A glutamate on one of the target's helices sat amid a cluster of antibody side chains, some polar, some charged and one greasy. Beside it lay a patch of aromatic and aliphatic residues, and further along were strands rich in lysine and glutamate. The target was the UPF0102 protein KC909_00505 from Candidatus Dojkabacteria bacterium, or possibly one domain of it, and the binder was an antibody Fv.

Target sequence: MNSREKGYKAESFAQEYLEHKGYKILEKNYCIRGGEIDIIAEVEKEIVFVEVKSLANEDTISLEETVTEKKTKSLIRASKHWLKTQNFDNIDWRIDFIGLILDNGKIKKLKHLQNAIY

Starting design: VH: QVQLVQSGAEVKKPGSSVKVSCKASGGSSNIFSVSWVRQAPGQGLEWMGGILIFLGDTNYAQKFQGRVTITADESTSTAYMELSSLRSEDTAVYYCARDPREPDPESGRYINALAIWGQGTTVTVSS VL: QSALTQPASVSASPGQSITISCTGTSSEVRNIKYVSWYQQHPGKAPKLLIFDVSYRLSGVSHRFSGSKSGNTASLTISGLQAEDEADYYCASKAKGPGQVFGTGTKVTVL

Folding the sequences together gives this model.
């Protein structure tokens, strides 16, 4: 499975995981000039922007090593832009990270770090 | 489109257990989650619990905690709901259901609701 | 008790409009924009009509509409027809990963 296929599978698994945990999926693959958000969801009146990554190995790559400072700025920009398009002033929001390890198209491990990107 | 096909009706005695299956077919072979909902005769709908099949992660309604066990077999895309220590009050139709994966074609919005339902499994508990 | 309350029954004549209310507590209504509506005929599985308060599922008659005001969501059936005689349930996500169904409303077409 190539990197693009792993990415699409990872987002699909992340969507199902979030729905199972009680999140409402609002939008996927939101793109603007200078940023993109993989999943936008809501739980308990909080908007949650989600970065999803396929991880190569559970033992060798920390989640902090997979999200750079540049990517963090890009995520914040896209998140704020989406909120503005919805006229969501003064709504609680956060950015979460979901990392998945895939083995031949099957999930080996899922990590969900809430409010991990700020 | 995904279809959910459930096992057949069951007649059980009080104190026994019942295990209902829900097999997903059609659409993607990676069917990921189902919820279980029951409805006693003349009564409303009641959510029992759900499972995320590919992780085996479960959630149960507090009312059923300790009596319901939801499991799955990812290789067959089948979920199971087992209810133990049956009482006459457990006589009901048991449904599996899930949200669809794809957005609604006309609105383009993701459907955060149970749009896909199994046909239901009648469980009768009588002595 | 369910956290989402509906009237037990509503009746009207063919061609009339009816409205079914679904009222929750403050904690339940913070998810009110995700309220869904289901129709259930006797012996059948529920059928989703409306999701996210007001969006009709593709293929559902435009006679069904949803709205909200404050802590109350509403389903309106206009041009009532015999086949609309059924039970109707609202639903919302609970706090956490569950669904909460409303108490149900039996619609009778006179």

Binder residues are marked HC for the heavy chain or LC for the light chain, and unmarked residues, such as that glutamate, E16, belong to the target. Numbering runs sequentially along each chain and follows no antibody scheme. Every structure and binding outcome here was predicted by computer, and none was measured.

## Variant 1: HC 54, LC 31 and LC 96

Three substitutions came together: F to V at HC position 54, N to S at LC position 31 and G to F at LC position 96. The variant greatly underperformed the starting design in silico, and no reliable binding arrangement emerged.

HC F54, in CDR-H2, had rested against F13 and I107, while LC N31 in CDR-L1 and LC G96 in CDR-L3 had only grazed the target. Valine may have been too short for that hydrophobic patch, or phenylalanine too bulky for a glycine's place. Their effects could not be separated.

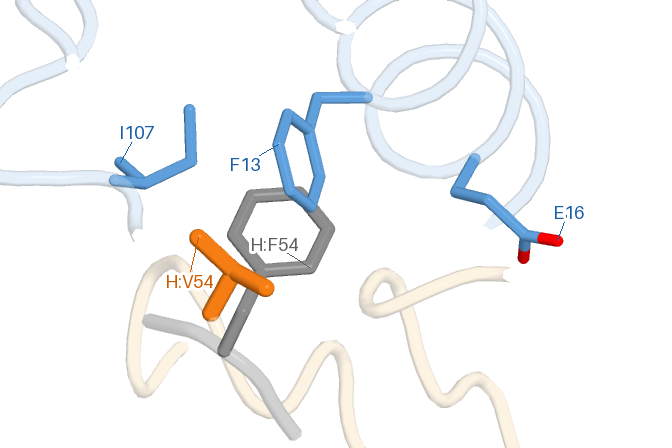
F to V at HC position 54, overlaid on the earlier pose near F13, E16 and I107, with the old side chain gray, the new one orange and target residues blue. These views use one predicted model apiece and draw its polar contacts as dashes; the text counts only contacts that most of the models share.

## Variant 2: LC 34

Changing Y to F at LC position 34, in CDR-L1, made the modelled interaction far weaker, leaving no dependable pose.

The tyrosine had lain against K24 and E42 and formed a hydrogen bond with E42. Phenylalanine keeps the ring and lacks only the hydroxyl, so that bond was probably an important anchor.

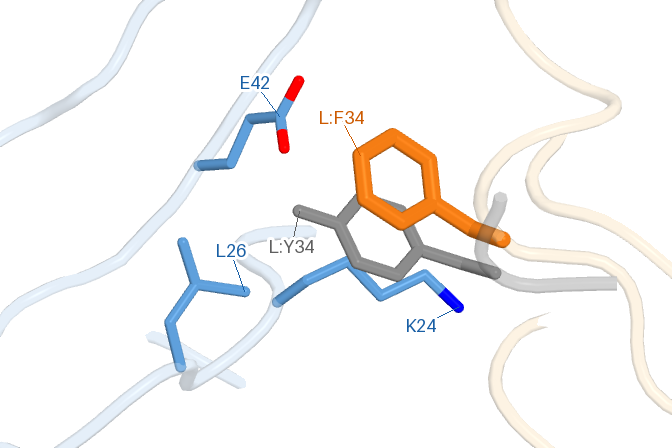
Y to F at LC position 34, overlaid on the earlier pose beside K24, L26 and E42.

## Variant 3: HC 31, LC 57 and LC 93

This variant combined I to V at HC position 31, L to I at LC position 57 and K to R at LC position 93. It was predicted to improve binding, and all three substitutions were carried forward.

In CDR-H1, HC I31 had made no lasting contact, whereas the smaller valine settled against F13 and E16. LC position 57, in CDR-L2, stayed off the target, and LC R93 in CDR-L3 brushed E19, G22 and Y23 just as lysine had. The new packing was a plausible source of the gain, though it was not tested alone.

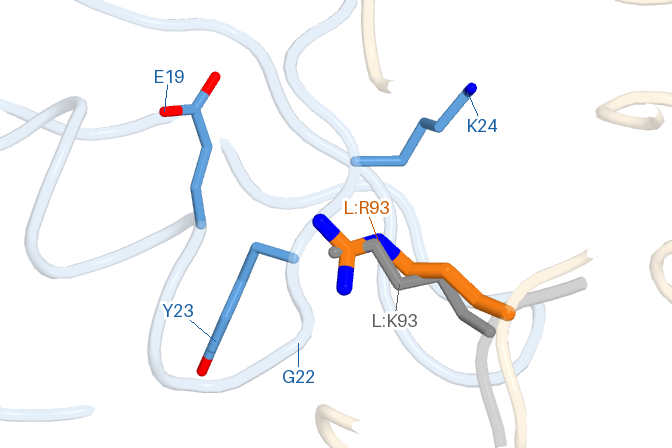
K to R at LC position 93, with E19, G22, Y23 and K24.

## Variant 4: HC 32 and HC 110

F to Y at HC position 32 was paired with Y to S at HC position 110. Together they were expected to reduce affinity sharply, and the complex had no trustworthy pose.

HC Y110, in CDR-H3, had covered the strand residues I25, E27 and K28, a surface that serine is too small to span. HC F32, in CDR-H1, had only skimmed E16. Losing the broad ring seemed the likelier cause, but the added hydroxyl at HC position 32 could also have mattered.

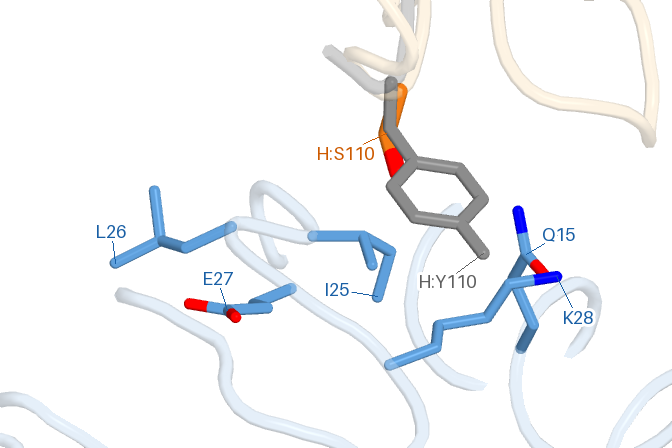
Y to S at HC position 110, with Q15, I25, L26, E27 and K28.

## Variant 5: LC 98

With G to A at LC position 98, the variant outperformed the best design so far in silico and took its place.

Neither residue made steady contact with the target, so the interface offered no explanation. Alanine restricts the backbone more than glycine does and may have steadied CDR-L3.

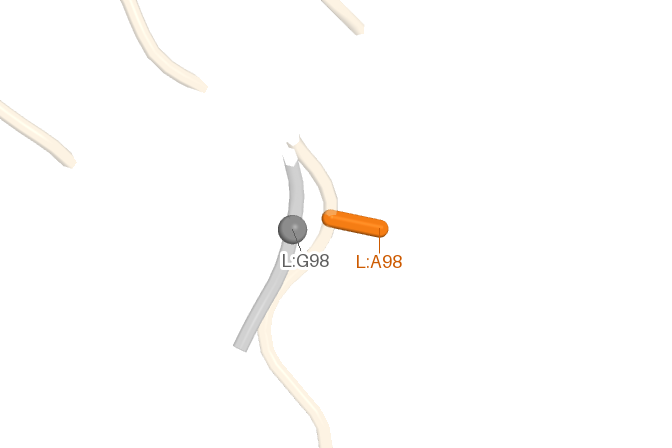
G to A at LC position 98, with no target residue close enough to draw.

## Variant 6: HC 101

Substituting R to Q at HC position 101, in CDR-H3, left predicted binding essentially unchanged, and arginine was retained.

Arginine had formed a salt bridge with E16 and a backbone hydrogen bond with Q15. Glutamine kept the backbone bond, lay against E16 and hydrogen-bonded to it. A neutral polar partner apparently sufficed here, perhaps because HC R98 still supplied a positive charge nearby.

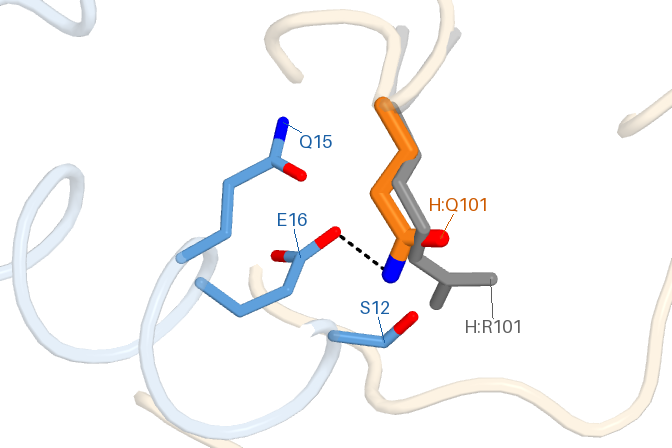
R to Q at HC position 101, with S12, Q15 and E16.

## Variant 7: HC 98, LC 34 and LC 52

The substitutions were R to K at HC position 98, Y to R at LC position 34 and D to E at LC position 52. They were predicted to impair binding severely, with no convincing placement on the target.

HC R98 in CDR-H3 had formed a salt bridge with E16, and LC D52 in CDR-L2 one with K24. Both replacements preserved charge but altered reach. Arginine at LC position 34 also removed the tyrosine that met E42 and put a positive charge near K24. Any of these could have contributed.

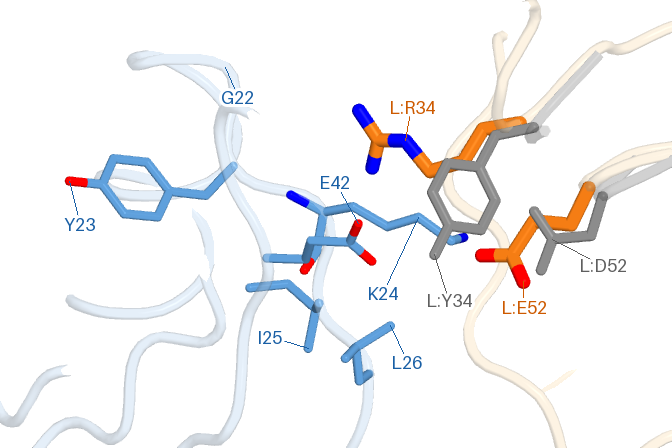
Y to R at LC position 34 and D to E at LC position 52, overlaid on the earlier pose near G22, Y23, K24 and E42.

## Variant 8: HC 58

The modelled interaction became much weaker with T to I at HC position 58, in CDR-H2.

Both residues made only glancing contact with H20, which did not account for so large a drop. The larger, nonpolar side chain may have disturbed the loop between HC D57 and HC N59, both partners of H20.

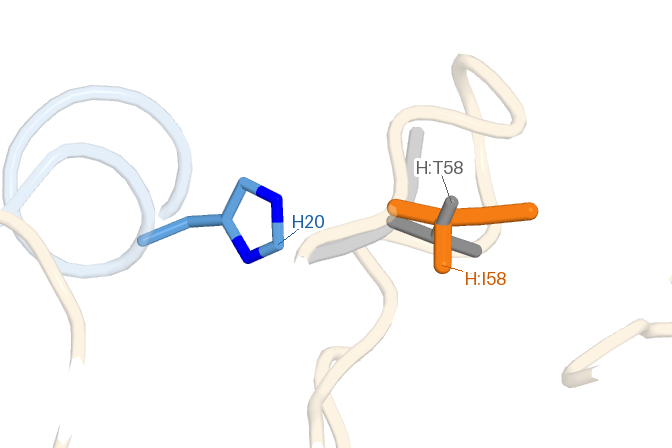
T to I at HC position 58, beside H20.

## Variant 9: HC 58 and HC 99

T to A at HC position 58 came with D to I at HC position 99. The pair was expected to enhance affinity, and the variant became the best design so far.

HC D99, in CDR-H3, had sat close to the likewise negative E19. Isoleucine hardly touched E19 but removed the like charge, a reasonable explanation for the gain. Meanwhile, HC A58 lost the faint contact with H20, and HC D57 gave up its packing and a hydrogen bond there, keeping its backbone bond. Neither substitution was tested alone.

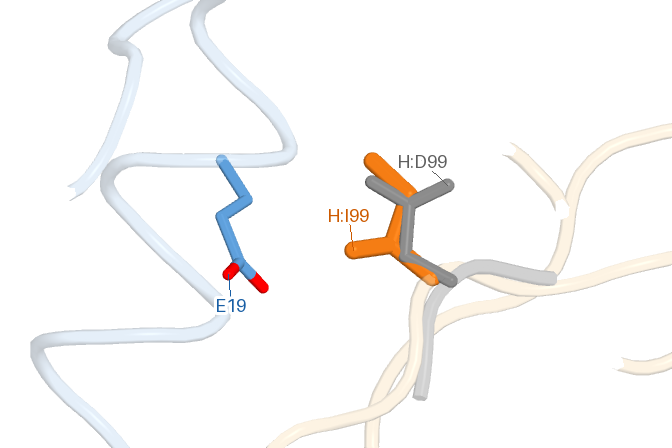
D to I at HC position 99, beside E19.

## Variant 10: HC 110

On its own, Y to E at HC position 110 underperformed by a wide margin in silico and yielded no credible pose.

Glutamate offered no broad surface for I25, E27 and K28, and it brought a negative charge toward E27. Since the variant with uncharged serine had also fared badly, loss of the ring was the simplest shared explanation.

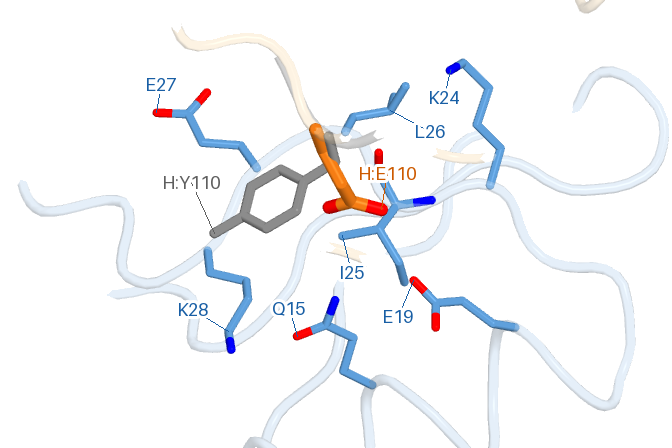
Y to E at HC position 110, overlaid on the earlier pose near I25, E27 and K28.

## Variant 11: HC 55 and LC 96

Combining L to F at HC position 55 with G to M at LC position 96 was predicted to impair binding.

In CDR-H2, the leucine had leaned on L110, and phenylalanine spread across I107, K108 and K109 as well. However, HC F54 lost its own contact with L110, and HC N59 lost a hydrogen bond to H20. LC M96 grazed only G22, where glycine had also approached K21 and E44. The added bulk at either position may have displaced useful neighbours.

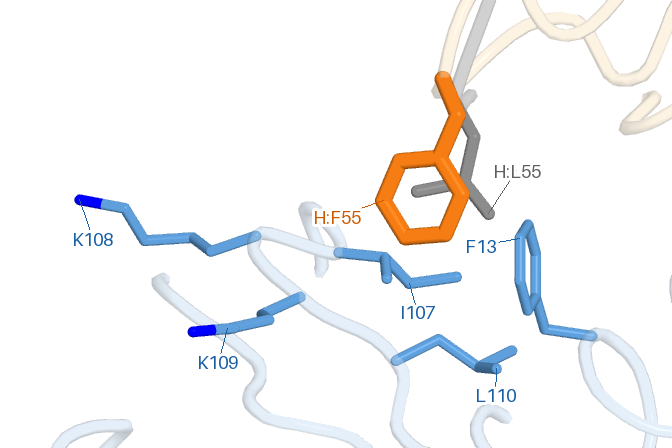
L to F at HC position 55, with F13, I107, K108, K109 and L110.

## Variant 12: HC 32 and HC 101

Here F to L at HC position 32 joined R to Q at HC position 101. The modelled interaction got far weaker, and the antibody shifted on the target.

By this stage HC F32 lay against S12, F13 and E16, and leucine reached only the latter two. HC Q101 lost arginine's links to S12, Q15 and E16 and merely brushed K9. New contacts appeared, including HC N30 with K106, but HC L52, HC F54 and HC L55 lost packing on E16, F13 and L110, respectively. Glutamine alone had been tolerated in an earlier design, so suspicion fell on the leucine or the combination.

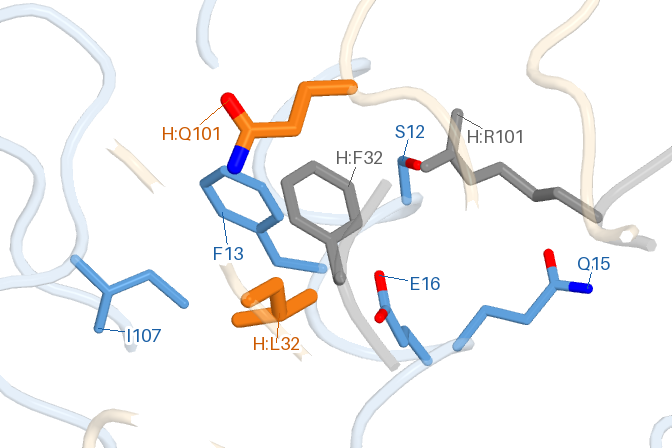
F to L at HC position 32 and R to Q at HC position 101, with S12, F13, Q15, E16 and I107.

## Variant 13: HC 52 and LC 34

A large reduction in affinity was expected from L to S at HC position 52 together with Y to W at LC position 34.

HC L52, in CDR-H2, had nestled against E16, Y17 and H20. Serine gained a hydrogen bond to E16 but no longer reached Y17, and HC F32 lost its packing on the helix as HC V31 moved in. Tryptophan still lay against K24 and E42 but lacked the hydrogen bond to E42. That fitted the earlier hint that the hydroxyl mattered, although serine may have shared the blame.

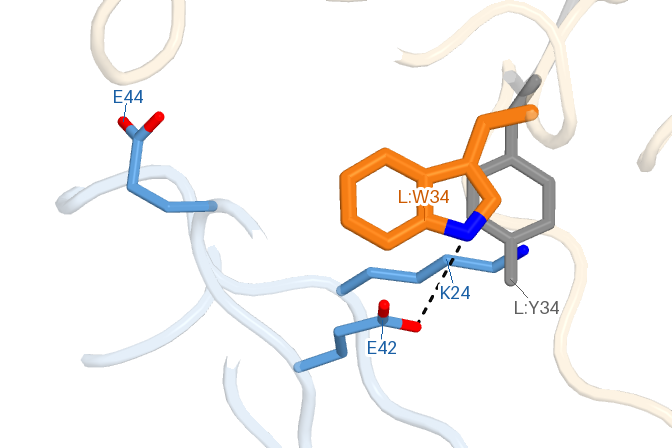
Y to W at LC position 34, with K24, E42 and E44.

## Variant 14: LC 95

K to Q at LC position 95, in CDR-L3, performed about as well in silico as the best design so far and was not adopted.

Both side chains only skirted the loop residue E44. With no salt bridge to lose, the positive charge seemed to contribute little.

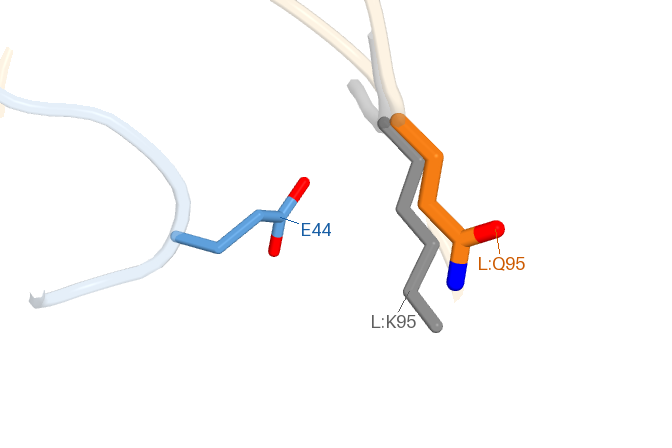
K to Q at LC position 95, beside E44.

## Variant 15: HC 32 and LC 97

This variant carried F to H at HC position 32 and P to F at LC position 97. It underperformed the best design so far in silico.

Histidine kept the packing on S12, F13 and E16 and added hydrogen bonds to S12 and, through the backbone, E16. In CDR-L3, phenylalanine pressed against K21, where proline had lightly touched H20, K21 and G22. These contacts did not explain the decline. Burying a more polar ring or losing proline's rigidity may have outweighed them.

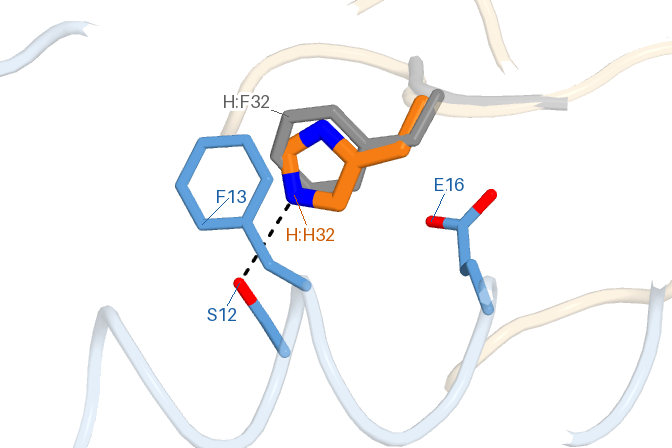
F to H at HC position 32, with S12, F13 and E16.

## Variant 16: HC 98 and LC 33

R to S at HC position 98, combined with K to L at LC position 33, weakened the modelled interaction.

Each substitution removed a salt bridge. HC S98 no longer reached E16, and LC L33 in CDR-L1 only grazed E42 and K45, where lysine had paired with E42. HC S33 also lost its backbone bond to E16, and some nearby packing slipped. The acidic residues probably benefited from positive partners, but the cost of each loss was unresolved.

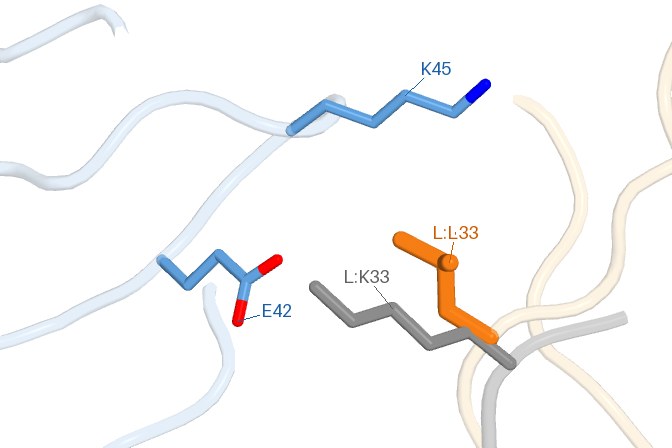
K to L at LC position 33, with E42 and K45.

## What the predictions favor

The best design overall was variant 9, which far outperformed the start in silico and had a confidently predicted interface. It carried HC V31, HC A58, HC I99, LC I57, LC R93 and LC A98.

Final design: VH: QVQLVQSGAEVKKPGSSVKVSCKASGGSSNVFSVSWVRQAPGQGLEWMGGILIFLGDANYAQKFQGRVTITADESTSTAYMELSSLRSEDTAVYYCARIPREPDPESGRYINALAIWGQGTTVTVSS VL: QSALTQPASVSASPGQSITISCTGTSSEVRNIKYVSWYQQHPGKAPKLLIFDVSYRISGVSHRFSGSKSGNTASLTISGLQAEDEADYYCASRAKGPAQVFGTGTKVTVL

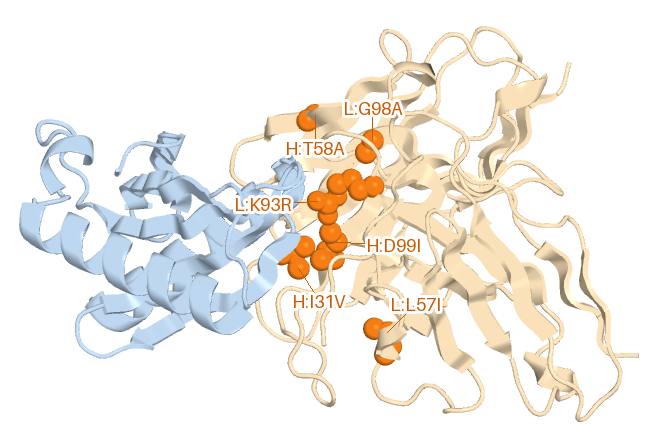
The whole final complex, with the target pale blue, the binder pale orange and side chains that differ from the start as orange spheres.

On the target's helix, the predictions favored polar and positive partners for E16, supplied by HC S33, HC R98 and HC R101, although glutamine could replace the last in one setting. Hydrophobic side chains covered the adjacent surface: HC F32 on S12 and F13, HC L52 on Y17 and H20, and HC F54 and HC L55 toward I107 and L110. HC D57 and HC N59 hydrogen-bonded to H20, with HC D57 also pairing with K21.

Along the strands, the clearest preferences were for tyrosines, with LC Y34 bonding to E42 and HC Y110 covering I25, E27 and K28. Complementary charges completed this side, LC K33 facing E42 and LC D52 facing K24, while LC R93 bonded to the backbone of G22.

The predictions argued against replacing either tyrosine or putting isoleucine at HC position 58. More tentatively, because the substitutions came in combinations, they discouraged an acid near E19, bulk at LC position 96, and smaller or more polar residues against the helix's hydrophobic face.